Fitting a helical minibinder to a DUF4920 surface

The binder covers a patch of a DUF4920 domain-containing protein from Bacteroidota that is built mostly from loops, with a few strand residues alongside. Aromatic and sulfur-containing side chains share this surface with charged ones.

The target sequence is: MNYQSFGEKISDENIITPDQMMAKYKVMKEGDTTNVKFKAKVNSVCQKMGCWMRLDMGEMESLVKFRDYGFFMPKDIAGQEVIVQGKAFVELTSIEDLKHRAEDAGKSQKEIDAITDTEFSYSFISEGVLLVENP

The starting minibinder, 71 residues long, is: NEILSKEELYELGARLARRIKRNYKKTYGEDISKEELKEFLKEAMPDILKRKGYKNKVTKETIKKIVDDLN

Co-folded model of the target and the binder:
């Protein structure tokens, strides 16, 4: 198995599946953290700086950021698989923060005004990443 | 609920800015522009402060000073 390594070196052992990671997130509460290594497909990467990526867990995504902004990911890896190791947690995003995000994304005032509820985020701070190279 | 001093906030921001600059060049092979770095710090500084448990607000003026002083 060929990998490109980013951040701290991690092994390809003791990897849980996207479904297993989703099951862990579903029982987590705000304040809970768990250390885990999981494999998933990359849905998208931050196009500005490669400073986050969204990983596919089926019905939900994991929002992955990198510890201490210590490394970036290539911007063009959507559709490839990664292995991430770090801390999984859930967080609540305030209405104010959601509206700021929508403004920064160029959403219409109508879209911004439609934001009336907080949002749970399924989040991850990764120490290292293995990018699976396609054969 | 801690608040960093102005000097501590500046130094945290300067270290973060240098790290971003270094990692951007390592990943993309080119220097990040001062304008792009300022834009990135608007998101990165509040995020790193939150991760560390600090409540400081980060102003555009603080970010400008950090980036201008880096060279």
């Amino acid at each position: 198995m060929n990998y490109q390594s980013f951040g701290e070196k991690i092994s390809d052992e003791n990897i849980i599946t996207p479904d297993q990671m989703m099951a862990k997130y579903k029982v987590m509460k705000e304040g809970d953290t768990t250390n885990v290594k999981f494999k998933a497909k990359v849905n998208s990467v931050c196009q500005k700086m490669g400073c986050w990526m969204r990983l596919d867990m089926g019905e939900m995504e994991s929002l992955v950021k990198f510890r201490d902004y210590g490394f970036f990911m290539p911007k063009d890896i959507a559709g490839q698989e990664v292995i991430v190791q770090g801390k999984a947690f859930v967080e609540l995003t305030s209405i104010e923060d959601l509206k700021h995000r929508a403004e920064d994304a160029g959403k219409s005032q109508k879209e911004i005004d439609a934001i009336t509820d907080t949002e749970f985020s399924y989040s991850f701070i990764s120490e290292g990443v293995l990018l699976v190279e396609n054969p | 609920n801690e608040i960093l001093s102005k000097e501590e906030l500046y130094e945290l921001g300067a270290r973060l800015a240098r790290r971003i600059k270094r990692n951007y060049k390592k990943t993309y092979g080119e220097d990040i522009s001062k304008e792009e770095l300022k834009e990135f710090l608007k998101e990165a500084m509040p995020d790193i402060l939150k991760r560390k448990g600090y409540k400081n607000k980060v102003t555009k003026e603080t970010i400008k000073k950090i980036v201008d002083d880096l060279n």

The binder's first two helices meet the target around its Met49, Tyr69 and Phe72. Nothing here is measured: all structures and effects on binding are a model's predictions. Each mutant is made from, and compared with, the best design so far, called the reference.

What happens with A44S, in the binder's second helix? The substitution is predicted to be harmless, and the reference stays. Serine rests against the target's Tyr69 just as alanine does. A salt bridge also appears between binder Lys50 and target Glu91, without evident benefit.

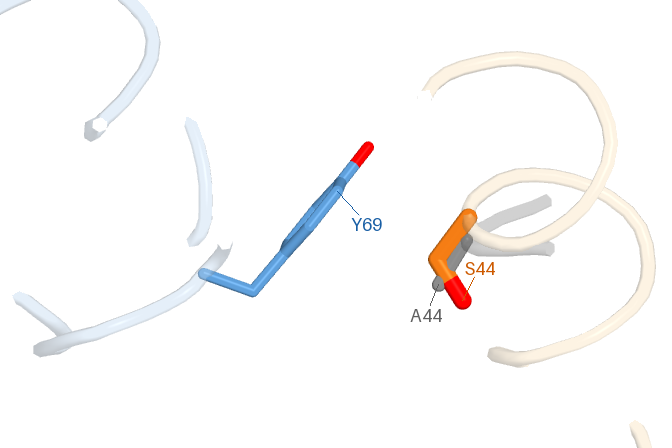
A44S beside target Tyr69, with the old side chain gray, the new one orange and the target residue blue. In every panel, a dashed line is a polar contact in that particular model; the discussion ignores those that don't recur across predictions.

How does R19L fare in the first helix? It is predicted to be harmful. Arginine hydrogen-bonds to the backbone of the target's Asp68 and lies against its Tyr69 and Gly70. Leucine, shorter and with no side-chain donor, only grazes these residues, which probably explains the setback.

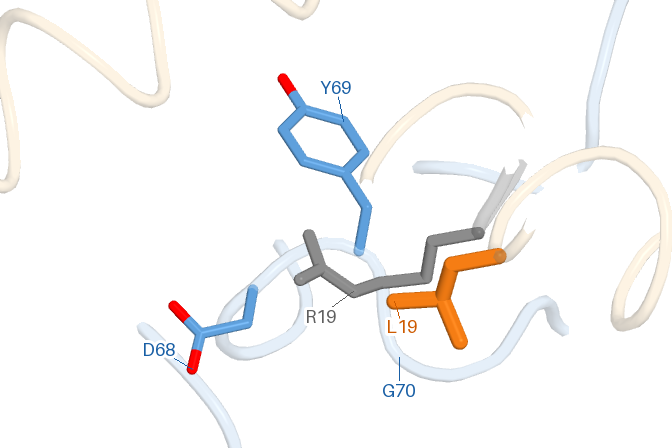
R19L with target Asp68, Tyr69 and Gly70.

What does an added hydroxyl do in F40Y? This second-helix substitution is predicted to be damaging. Phenylalanine touches the target's Met49, Cys51, Tyr69 and Phe72; tyrosine gives up Cys51 and Tyr69 while hydrogen-bonding to the Met49 backbone. Binder Arg19 also loses its contact with target Tyr69. The hydroxyl may shift the fit, and new salt bridges from binder Glu39 and Lys50 to target Lys48 and Asp97, respectively, do not compensate.

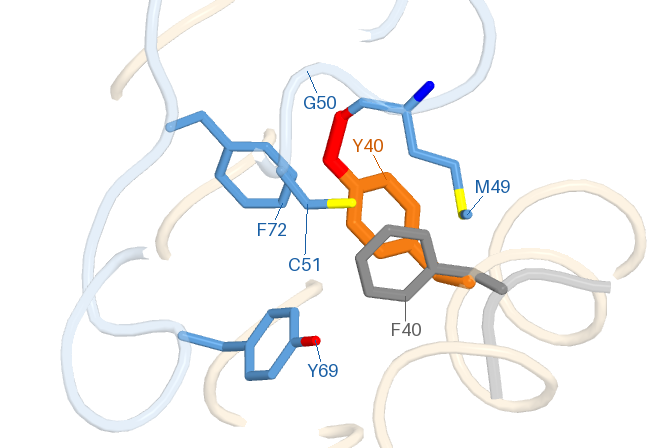
F40Y among target Met49, Cys51, Tyr69 and Phe72.

What if a charge on the second helix becomes an aromatic ring, as in D47W? The change is predicted to be tolerated, with no gain, so it is not kept. Aspartate forms a salt bridge with target Lys65 and a hydrogen bond with target Tyr69. Tryptophan instead leans on both and on target Ile125, while binder Arg51 loses its bond to the target's Phe66 backbone. Broader packing may offset the missing polar contacts.

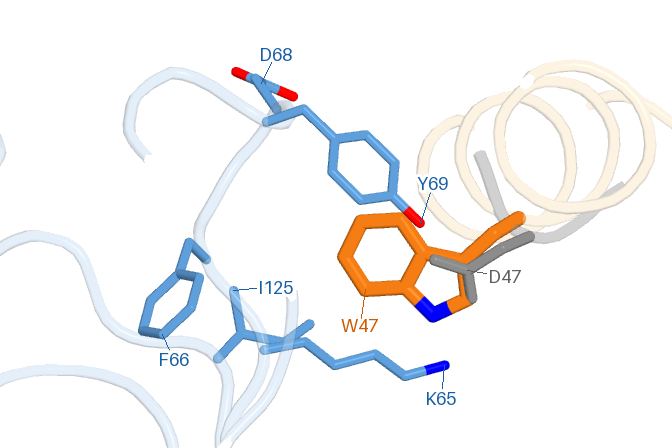
D47W near target Lys65, Tyr69 and Ile125.

Does K52R, further along that helix, make a difference? It is predicted to be harmless, leaving the reference unchanged. Lysine hardly reaches the target's Asp68, whereas arginine forms a salt bridge with it. Such pairs compete with water, which may be why this one adds so little.

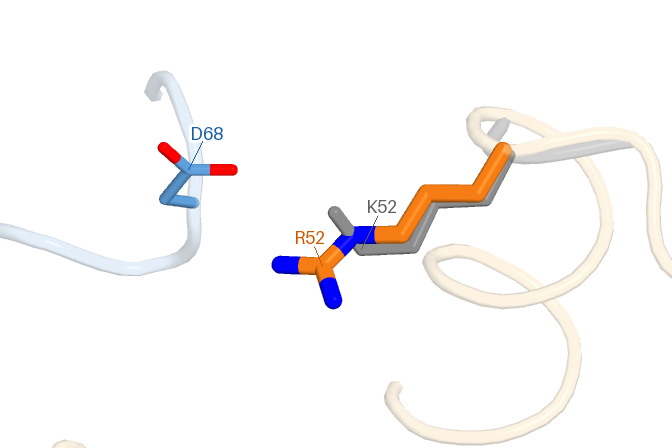
K52R next to target Asp68.

How does the first helix take I20K? The mutant is predicted to be harmful to binding. Isoleucine sits against target Phe72; lysine keeps that contact and extends to target Met49, bonding to its backbone. Binder Glu36 also meets that methionine, but binder Leu16, Arg19 and Asn23 all lose interactions with target Tyr69. The longer side chain seems to disturb how the helix sits.

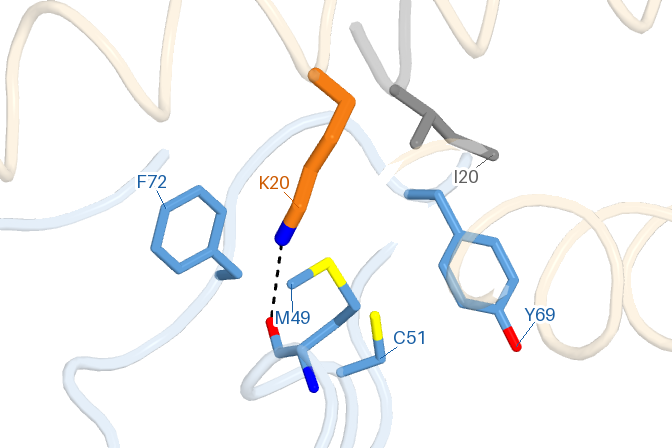
I20K with target Met49, Tyr69 and Phe72.

What comes of A44H, back on the second helix? Histidine is predicted to be damaging. It keeps alanine's contact with target Tyr69, hydrogen-bonds to it and reaches target Cys51, yet binder Leu16 and Asp47 lose their hold on that tyrosine. Since serine is accepted here, the likely problem is bulk that displaces the neighbors.

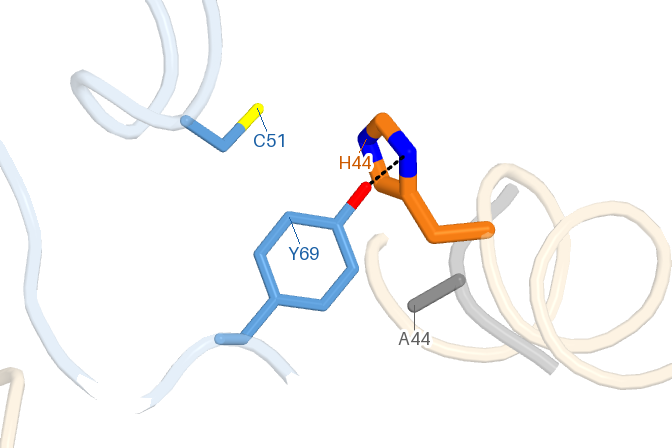
A44H beside target Cys51 and Tyr69.

And L16R, in the first helix? This substitution is predicted to be severely damaging. Leucine lies against the target's Tyr69, but with arginine the binder cannot be placed reliably, so there are no new contacts to read. A long, charged side chain plausibly suits this nonpolar contact poorly.

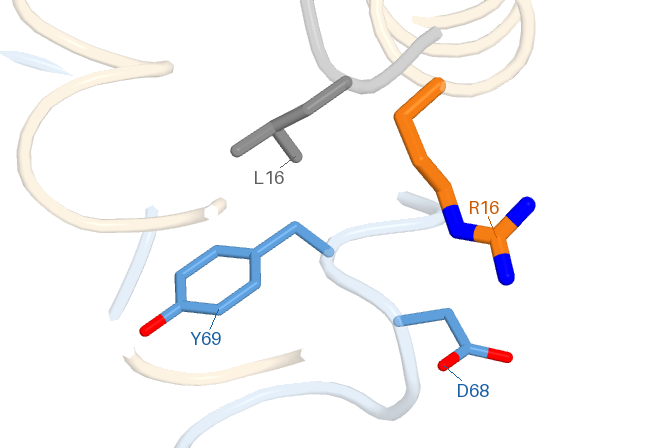
L16R with target Asp68 and Tyr69.

What does a ring bring to the first helix in I20F? It is predicted to be harmful. Phenylalanine adds target Met49 and Cys51 to isoleucine's contact with Phe72, and binder Glu36 again meets target Met49. However, binder Leu16, Arg19 and Asn23 lose the same interactions with target Tyr69 as in I20K. That shared pattern points to size or shape more than charge.

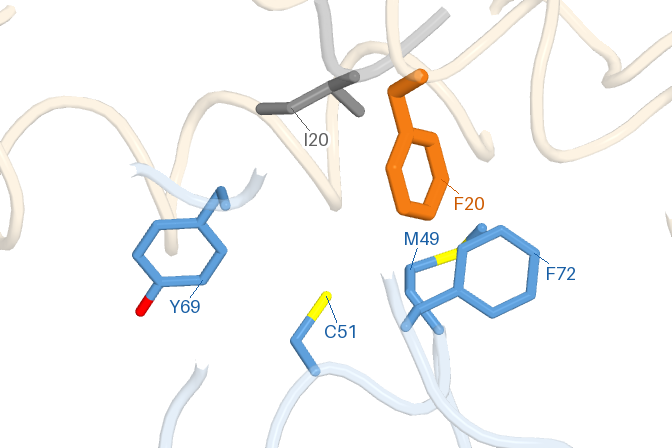
I20F among target Met49, Cys51, Tyr69 and Phe72.

How does a flexible side chain do in F40M? Methionine is predicted to be tolerated, though it does not displace the reference. It holds target Met49 and Phe72 and lets go of Cys51 and Tyr69. Binder Tyr24 and Ile32 leave target Met49, and binder Ile20 gains packing against target Tyr69 as binder Asp47 loses it. F40Y sheds the same direct contacts, so its penalty more likely stems from the hydroxyl's polarity or bulk.

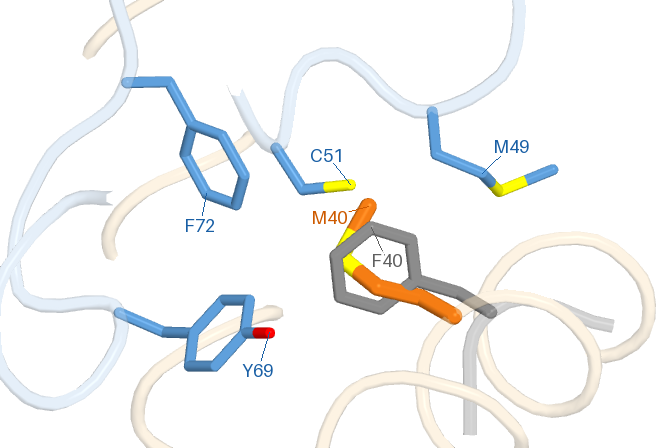
F40M with target Met49, Cys51, Tyr69 and Phe72.

What follows when Y28F removes a hydroxyl from the first helix? The substitution is predicted to be helpful, and this mutant becomes the reference. Tyrosine's hydrogen bonds to the backbone of target Met49 and Met73 disappear, while the ring stays against target Met49 and Lys75. Perhaps those bonds do not repay the cost of taking the hydroxyl out of water. Binder Lys50 also pairs with target Glu91, although that bridge brings no evident gain in A44S.

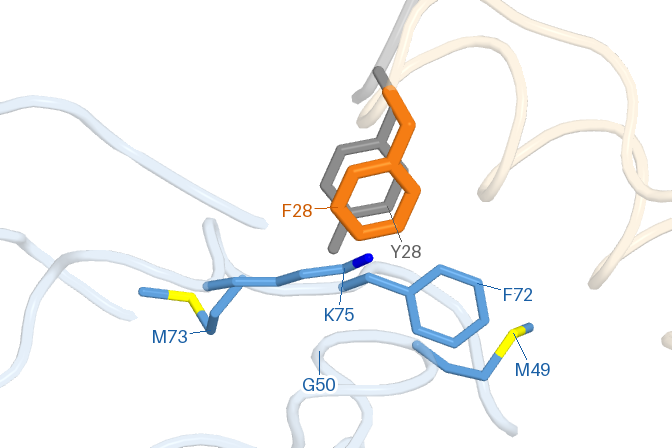
Y28F near target Met49, Met73 and Lys75.

With binder Phe28 in place, what does N23A do? It is predicted to be advantageous and is carried forward too. Asparagine hydrogen-bonds to the backbone of target Tyr69 and Gly70; alanine cannot, but still nestles against target Phe71 and Phe72. Binder Arg19 gains packing against target Asp68. A small, helix-favoring residue may seat the first helix more comfortably on this loop.

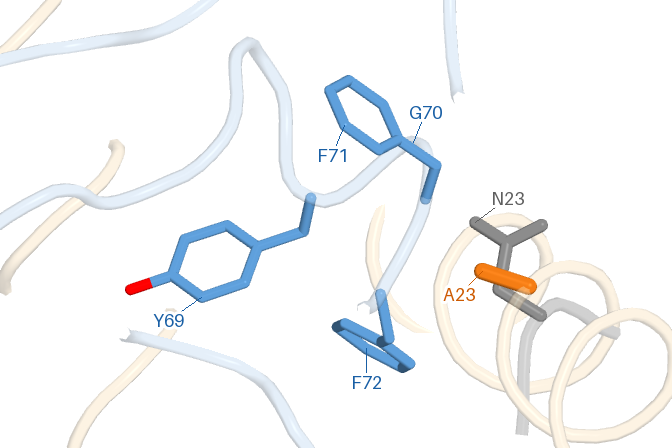
N23A alongside target Tyr69, Gly70, Phe71 and Phe72.

Does L9I, earlier in the first helix, matter? The swap is predicted to be harmless, and the reference stands. Neither leucine nor isoleucine keeps a lasting contact with the target, consistent with the lack of effect.

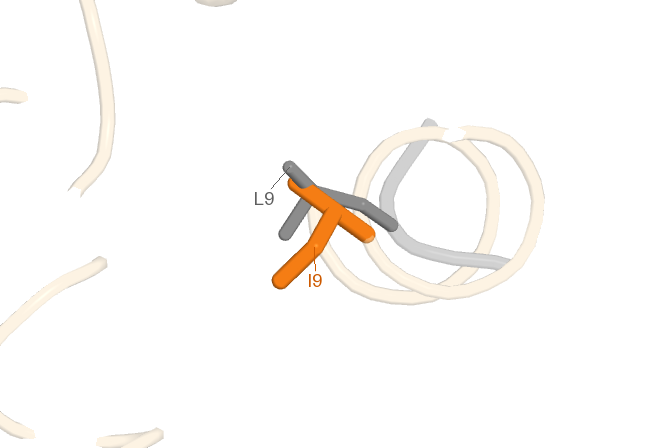
L9I, with no target residue close enough to draw.

What about R51L in the second helix? Leucine is predicted to be very harmful. In the reference, arginine hydrogen-bonds to the target's Phe66 backbone and lies along its Tyr69 and Ile125. Leucine sustains none of this, and binder Ile48 loses target Asp68, although binder Phe40 picks up target Phe72. Because D47W tolerates losing the same hydrogen bond, arginine's reach and packing probably matter as well.

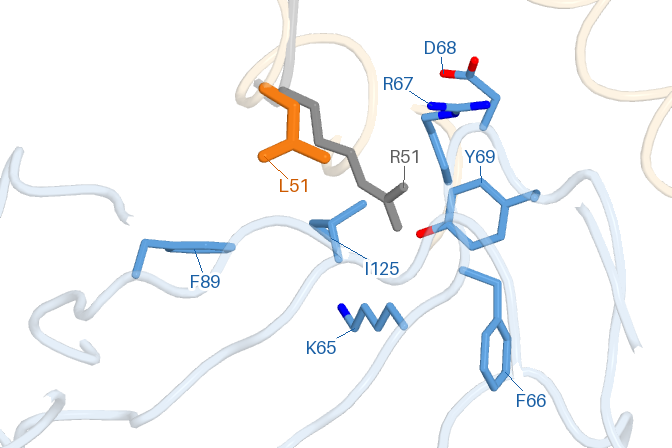
R51L with target Phe66, Asp68, Tyr69 and Ile125.

How does the third helix respond to K60R? The substitution is predicted to be tolerated, without improving on the reference. The positive charge is preserved, and neither side chain engages the target consistently.

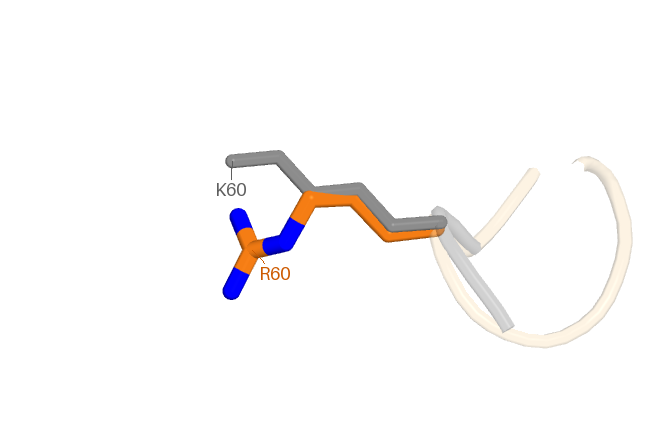
K60R, with no target residue near enough to show.

Does K55R, in a binder loop, change anything? It is predicted to be harmless and is not retained. Lysine has no stable partner on the target, and arginine finds none either.

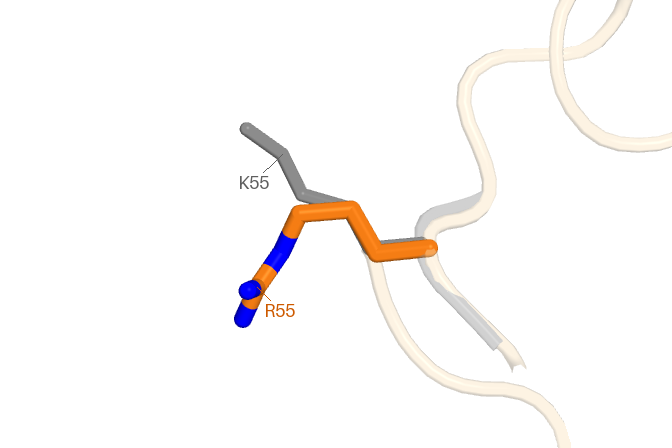
K55R, with no target residue within drawing range.

The best design overall is Y28F/N23A, which is predicted to be far better than the start and has a confidently modelled interface.

Its sequence is: NEILSKEELYELGARLARRIKRAYKKTFGEDISKEELKEFLKEAMPDILKRKGYKNKVTKETIKKIVDDLN

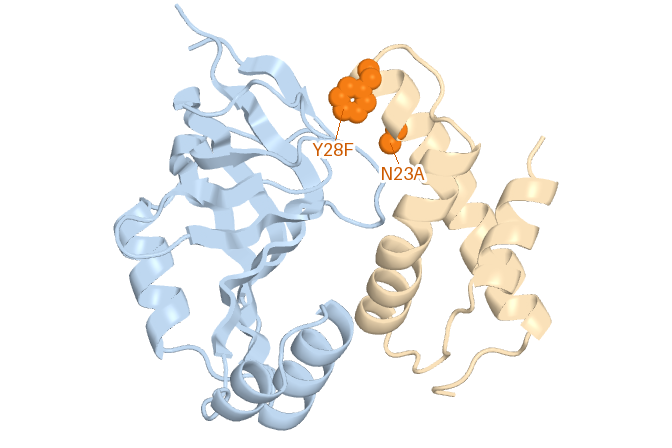
The final complex, with the target pale blue, the binder pale orange and the Y28F/N23A side chains as orange spheres.

For this target, the predictions favor a closely fitted, largely nonpolar face. Binder Leu16, Ile20, Phe40, Ala44 and Ile48 gather around target Tyr69, while binder Tyr24, Phe28, Ile32 and Phe40 cover target Met49. Alanine suits binder position 23, against target Phe71 and Phe72, and phenylalanine suits position 28, each outdoing a side chain that hydrogen-bonds to the target backbone. Arginine is favored at binder positions 19 and 51, where it combines packing with a backbone bond to target Asp68 and Phe66, respectively.

There is some predicted latitude in the binder: position 40 accepts methionine, 44 serine and 47 tryptophan. The predictions argue against arginine at 16, lysine or phenylalanine at 20, tyrosine at 40, histidine at 44 and leucine at 19 or 51. They favor keeping the packing around the target's Tyr69 intact over adding new contacts at its expense.